# Nanobody substitutions against a PepSY-like protein

A leucine on a helix, flanked by a lysine and a tyrosine, marks this site on a putative beta-lactamase-inhibitor-like PepSY-like domain-containing protein from Cytophagales. Every structure and binding outcome described here is computed rather than measured.

Target sequence: MKRQLFTSLVGMLTLATVSFAQTGSVPAAAKSTFAKLYPSATGPKWDGEDGGYEASFKDKGKTMSLLFDAKGQLKETETDIAVLELPAAVRDYVAKQMPGKKIKEAAIIVDAAGVKKYEAEVGGKDLMFSVDGKLIK

Starting nanobody: QLQLVESGGGLVQAGGSMRLSCAASGTISGMSMGWHRQAPGKQRELVAKIFWATTDYDDSVKGRFTISRDNTKNTVYLQMNSLKVEDTAVYYCAALDLSDLDNEYWGQGTQVTVSS

Folding the sequences together gives this model.
């Protein structure tokens, strides 16, 4: 599962056109950071969106991504996890609030401040939760 | 200019425990900190890495080794439990400054010897 960088879709200045231009100009700083952090990784696949860049890759069997800003500075990491690795409070929230929907993917998101969150993909939506299992609106 | 100094190595019997420390001469917050090891005749390999709140381990040490850090003391630790003869190596502390990708720092290494 990949965290997506979006500005609000309300603006309809769609990210698709920006994505093509940004993919062709991935900053050297982003490529260098990736190579130093994950020298044994398979990948990466670079995607440009919303003024930033995302490297998607596998490292030692784990699916991961790194999110960079427009200048190539690392802002977030994402590590895919099994649905059962989500806190019980997260799984219970989905069962109660979205009956009949299954969690399709799960991830741990960490940002530059060291803040850790859980992400669960349910019904085409990415829901974010704090480490204590509370929904982040 | 960041200097890293490892300590805590030595001789330990298989099944034993040991904690390595890596003292940095400056601030390590925001850096990717790691432990690497090099066994005789082998290439240096990453053992454990801590970066922000993310930890990653080589499969051969998962469940036995724990990396941690204390940013207020500028120190990184490697707790090694259930040691095996195969863990015998020189252990190196490394730091990567993500804001300056040409700055990679290494310690001098500390020997860990696990006897049967």
């Amino acid at each position: 599962m990949k965290r997506q960088l979006f500005t609000s879709l309300v603006g309809m200045l769609t990210l698709a056109t920006v994505s093509f231009a940004q993919t062709g100009s991935v900053p050297a700083a982003a490529k260098s950071t990736f190579a130093k952090l994950y020298p044994s990784a398979t990948g990466p696949k670079w995607d440009g969106e919303d003024g930033g860049y995302e490297a998607s890759f596998k490292d030692k069997g784990k699916t991961m991504s790194l999110l960079f800003d427009a200048k190539g500075q690392l802002k977030e990491t994402e590590t895919d996890i099994a649905v059962l690795e989500l806190p019980a409070a997260v799984r219970d929230y989905v069962a109660k609030q979205m009956p009949g929907k299954k969690i399709k993917e799960a991830a741990i998101i960490v940002d530059a401040a060291g803040v850790k969150k859980y992400e669960a993909e349910v019904g085409g939506k990415d829901l974010m939760f704090s480490v204590d299992g509370k929904l982040i609106k | 200019q960041l200097q890293l100094v490892e300590s805590g190595g030595g001789l330990v019997q298989a099944g034993g425990s040991m904690r390595l420390s890596c003292a940095a001469s400056g601030t390590i917050s925001g850096m990717s900190m790691g432990w690497h090891r090099q066994a005789p005749g082998k290439q240096r390999e990453l053992v454990a890495k801590i970066f922000w709140a993310t930890t990653d381990y080589d499969d051969s040490v998962k469940g036995r080794f724990t990396i941690s850090r204390d940013n207020t003391k500028n120190t990184v630790y490697l707790q090694m439990n259930s040691l095996k003869v195969e863990d015998t190596a020189v252990y190196y502390c490394a730091a990567l400054d993500l804001s300056d990708l040409d700055n990679e720092y290494w310690g001098q290494g500390t020997q860990v010897t696990v006897s049967s």

Numbering runs sequentially along each chain, without an antibody scheme. Each mutant is made from the running best, initially the starting nanobody.

1. What happens when binder Leu98, a CDR3 residue resting against target Leu37, changes to Thr? Predicted affinity is lower, and no reliable binding pose emerges. Threonine is shorter and more polar, so it probably covers the target leucine less well.

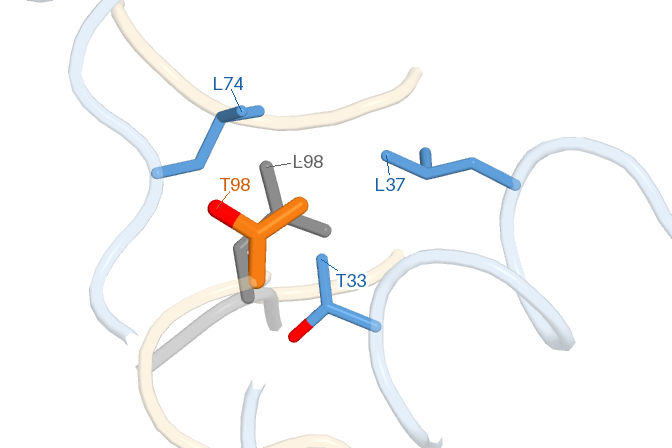
Leu98 to Thr, with the old side chain in gray, the new one in orange, and target Thr33, Leu37 and Leu74 in blue. Only one of the repeated predictions is pictured each time, with dashes for its possible hydrogen bonds; the text counts only contacts that most of the models share.

2. How does Trp52 to Arg fare in CDR2, where the binder's tryptophan lies across target Leu74, Lys75, Glu76, Val110, Asp111 and Ala112? The mutant underperforms in silico and cannot be placed with confidence. A flexible, charged chain is probably a poor replacement for a broad ring on this patch, which is formed mostly by strands.

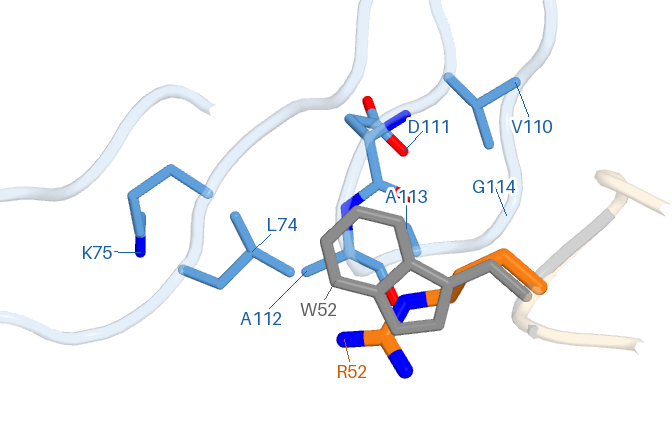
Trp52 to Arg, laid onto the earlier pose, near target Leu74, Lys75, Val110 and Asp111.

3. What about Trp52 to Val, facing that same patch? This mutant is a poorer predicted binder, also with an uncertain pose. Valine is nonpolar but small, which suggests that hydrophobic character without the ring's reach is insufficient.

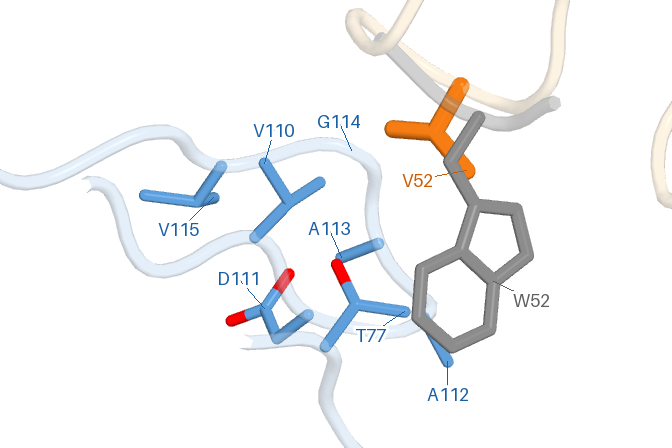
Trp52 to Val, laid onto the earlier pose, near target Thr77, Val110, Asp111 and Ala112.

4. What follows from Leu101 to Pro in CDR3, where the leucine touches target Ser32 and its backbone hydrogen-bonds to target Lys36? Predicted affinity is far higher, and this becomes the running best. Proline keeps both interactions and adds target Ala29 and Thr33, while binder Lys49 gains contact with target Leu37. The ring probably fits the helix closely and steadies the loop.

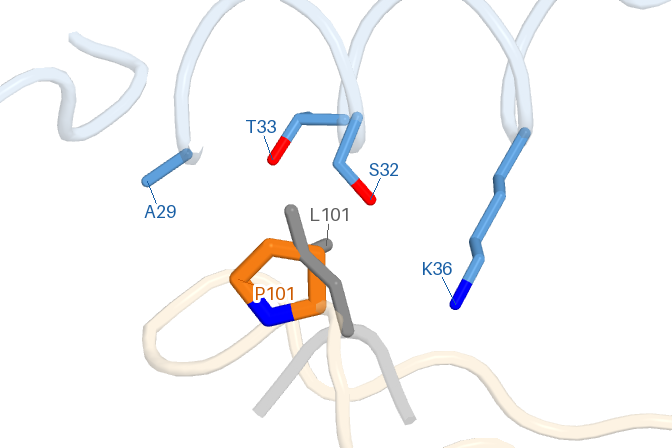
Leu101 to Pro beside target Ala29, Ser32, Thr33 and Lys36.

5. What does Lys49 to Tyr do, given that this CDR2 lysine touches target Leu37 and Tyr38 and hydrogen-bonds to the Leu37 backbone? The predicted effect is strongly negative. No dependable pose results, perhaps because a rigid ring cannot put a hydrogen-bond donor where lysine does.

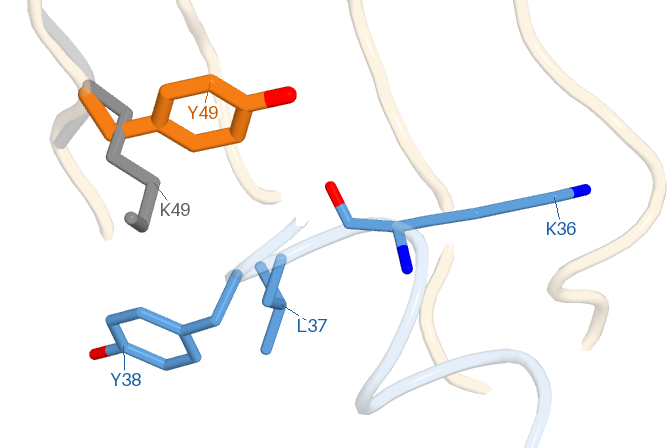
Lys49 to Tyr, laid onto the earlier pose, near target Lys36, Leu37 and Tyr38.

6. How does the binder respond to Leu96 to Gln, at a CDR3 position lying against target Lys36 and Leu37? It is a much poorer predicted binder, and its placement is unresolved. A polar amide probably suits neither the target leucine nor the hydrocarbon stem of the lysine.

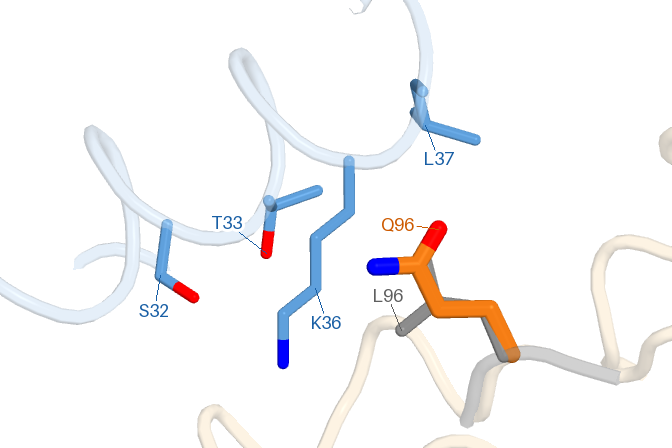
Leu96 to Gln, laid onto the earlier pose, near target Ser32, Thr33, Lys36 and Leu37.

7. What if binder Lys49, with its contacts to target Leu37 and Tyr38, changes to Gly? Predicted affinity is far lower, with no trustworthy pose. Since both a large ring and the absence of a side chain fare badly, lysine's reach and terminal amine likely matter.

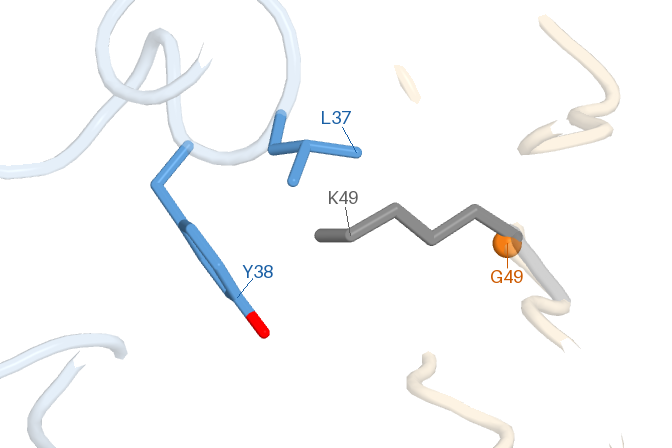
Lys49 to Gly, laid onto the earlier pose, near target Leu37 and Tyr38.

8. Where does Pro101 to Asn lead, when the proline meets target Ala29, Ser32 and Thr33 and bonds through its backbone to Lys36? The mutant underperforms heavily in silico. Asparagine makes no consistent target contact, although binder Ala53 now touches target Gly114 and binder Asp56 forms a salt bridge with target Lys60. These gains apparently cannot replace the hold on the helix that both leucine and proline provide.

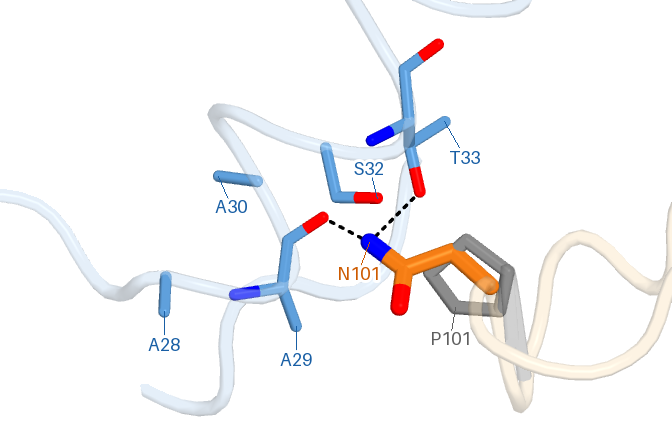
Pro101 to Asn beside target Ala29, Ser32 and Thr33.

9. What comes of changing the binder's own Ser32, a CDR1 residue that only grazes target Leu37, to Ala? The predicted effect is positive, and Ala32 joins Pro101 in the running best. Alanine's contact with Leu37 is just as marginal, while binder Leu46 gains contact with target Pro39. The local contacts do not explain the gain, which may be indirect.

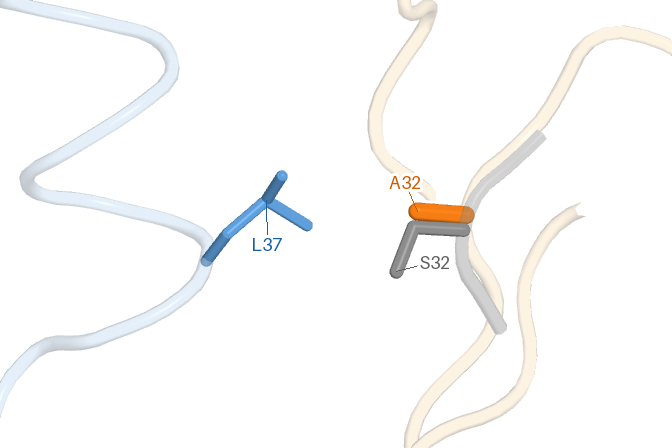
Binder Ser32 to Ala beside target Leu37.

10. How does Ser99 to Arg compare, at a CDR3 position that brushes target Gln73? Predicted affinity is about the same, and the running best keeps serine. Arginine also just skims Gln73, so its extra bulk and charge probably face solvent.

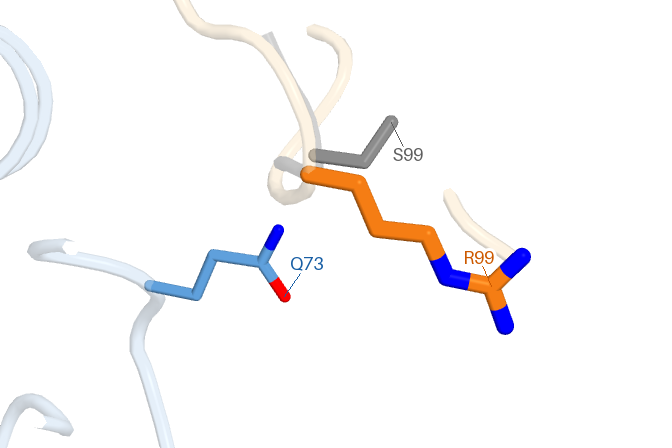
Ser99 to Arg beside target Gln73.

11. What is the effect of Trp52 to Ala, now that the ring covers target Leu74 through Thr77 and Val110 through Ala112? The mutant is a far poorer predicted binder. Alanine reaches only Thr77 and Val110, and binder Leu46 and Leu96 lose touch with target Pro39 and Leu37, respectively. Together with the arginine and valine mutants, this points to a need for a broad aromatic surface.

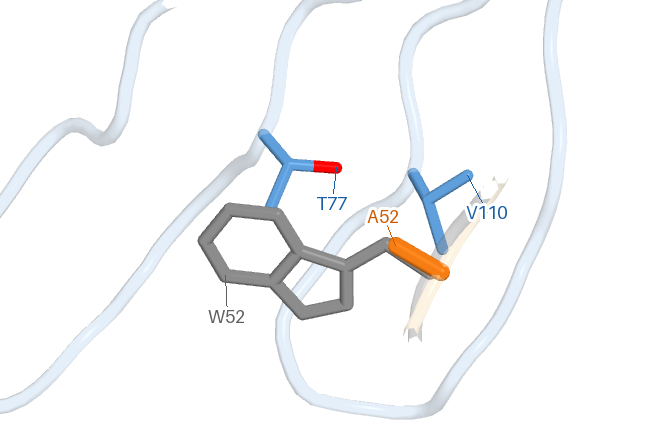
Trp52 to Ala, with the old binder laid onto the new pose, near target Thr77 and Val110.

12. What happens with Asp56 to Pro in CDR2, where the aspartate lightly touches target Tyr38? The predicted effect is sharply negative. Proline and binder Phe51 both settle against Tyr38, and binder Asp59 meets target Lys60. However, binder Lys49 loses its Tyr38 contact and its hydrogen bond to the target Leu37 backbone, a cost that plausibly outweighs the added packing.

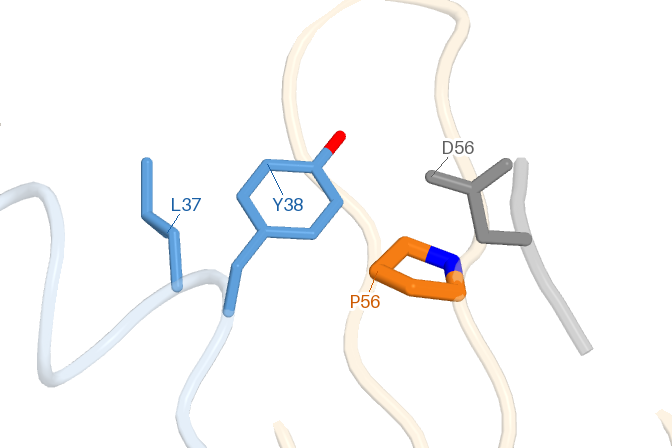
Asp56 to Pro beside target Leu37 and Tyr38.

13. How does Phe51 to Trp turn out, given that this CDR2 phenylalanine sits against target Leu37 and Thr77? Predicted affinity is much lower. Tryptophan keeps both contacts and adds target Tyr38, while binder Leu46 parts from target Pro39. These changes alone do not explain the drop, but the larger ring may crowd the interface.

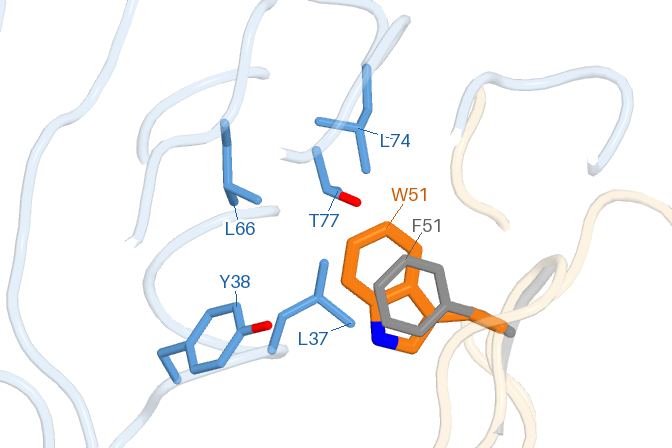
Phe51 to Trp among target Leu37, Tyr38, Leu66, Leu74 and Thr77.

14. And what of Phe51 to Ile, starting from the same contacts with target Leu37 and Thr77? The mutant outperforms the running best in silico and replaces it. Isoleucine touches Leu37 and Tyr38, while binder Thr54 takes over Thr77 with packing and a hydrogen bond, and binder Ala53 reaches target Val110. Binder Leu46 and Pro101 lose target Pro39 and Ala29, respectively, and the like charges of binder Lys62 and target Lys62 separate. Since tryptophan also reaches Tyr38, the likelier benefit is that a smaller side chain lets CDR2 settle against the strands.

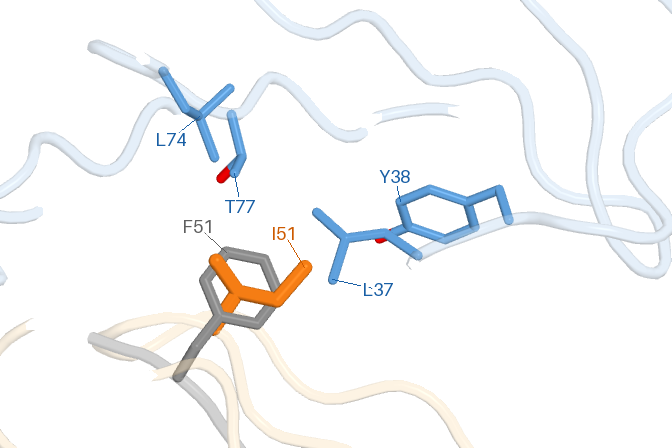
Phe51 to Ile among target Leu37, Tyr38, Leu74 and Thr77.

15. What does Asp102 to Ser do in CDR3, where the aspartate scarcely reaches target Lys36? The predicted effect is roughly neutral, so the running best keeps aspartate. Serine stays on the fringe too, suggesting that the negative charge contributes little.

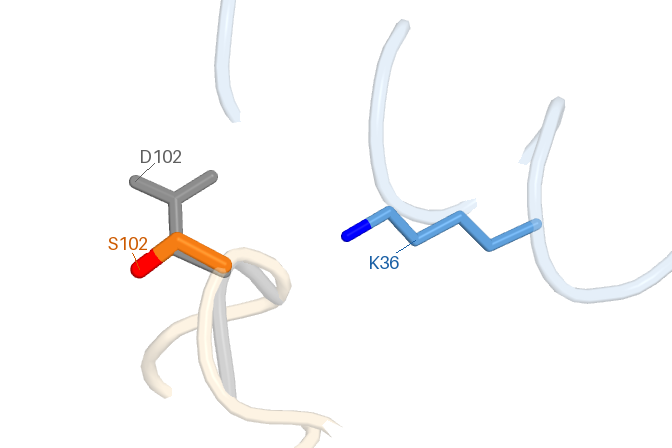
Asp102 to Ser beside target Lys36.

The best design overall carries Ser32 to Ala, Phe51 to Ile and Leu101 to Pro. Its predicted affinity is far higher than the starting nanobody's, and its interface is modelled with confidence.

Final nanobody: QLQLVESGGGLVQAGGSMRLSCAASGTISGMAMGWHRQAPGKQRELVAKIIWATTDYDDSVKGRFTISRDNTKNTVYLQMNSLKVEDTAVYYCAALDLSDPDNEYWGQGTQVTVSS

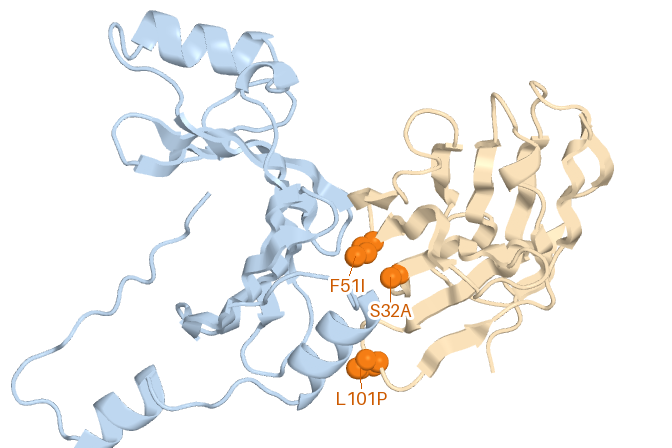
The final complex, with the target in pale blue, the binder in pale orange and the side chains that differ from the start as orange spheres.

What does this target want from a binder? The predictions favor nonpolar cover for target Leu37, supplied by binder Ile51, Leu96 and Leu98, with Pro101 against the same helix. They favor a broad tryptophan at binder position 52 across the strands, and a lysine at 49 to hydrogen-bond to the target backbone. Alanine is preferred to serine at binder position 32, though it hardly meets the target.

Polar contacts complete the modelled interface: binder Thr54 bonds to target Thr77, and binder Asp56 bonds to target Tyr38 and pairs with target Lys62. Binder positions 99 and 102 tolerate the substitutions tried. The predictions argue against polar replacements at binder positions 96, 98 and 101, a smaller or charged residue at 52, a larger ring at 51, proline at 56, and giving up Lys49.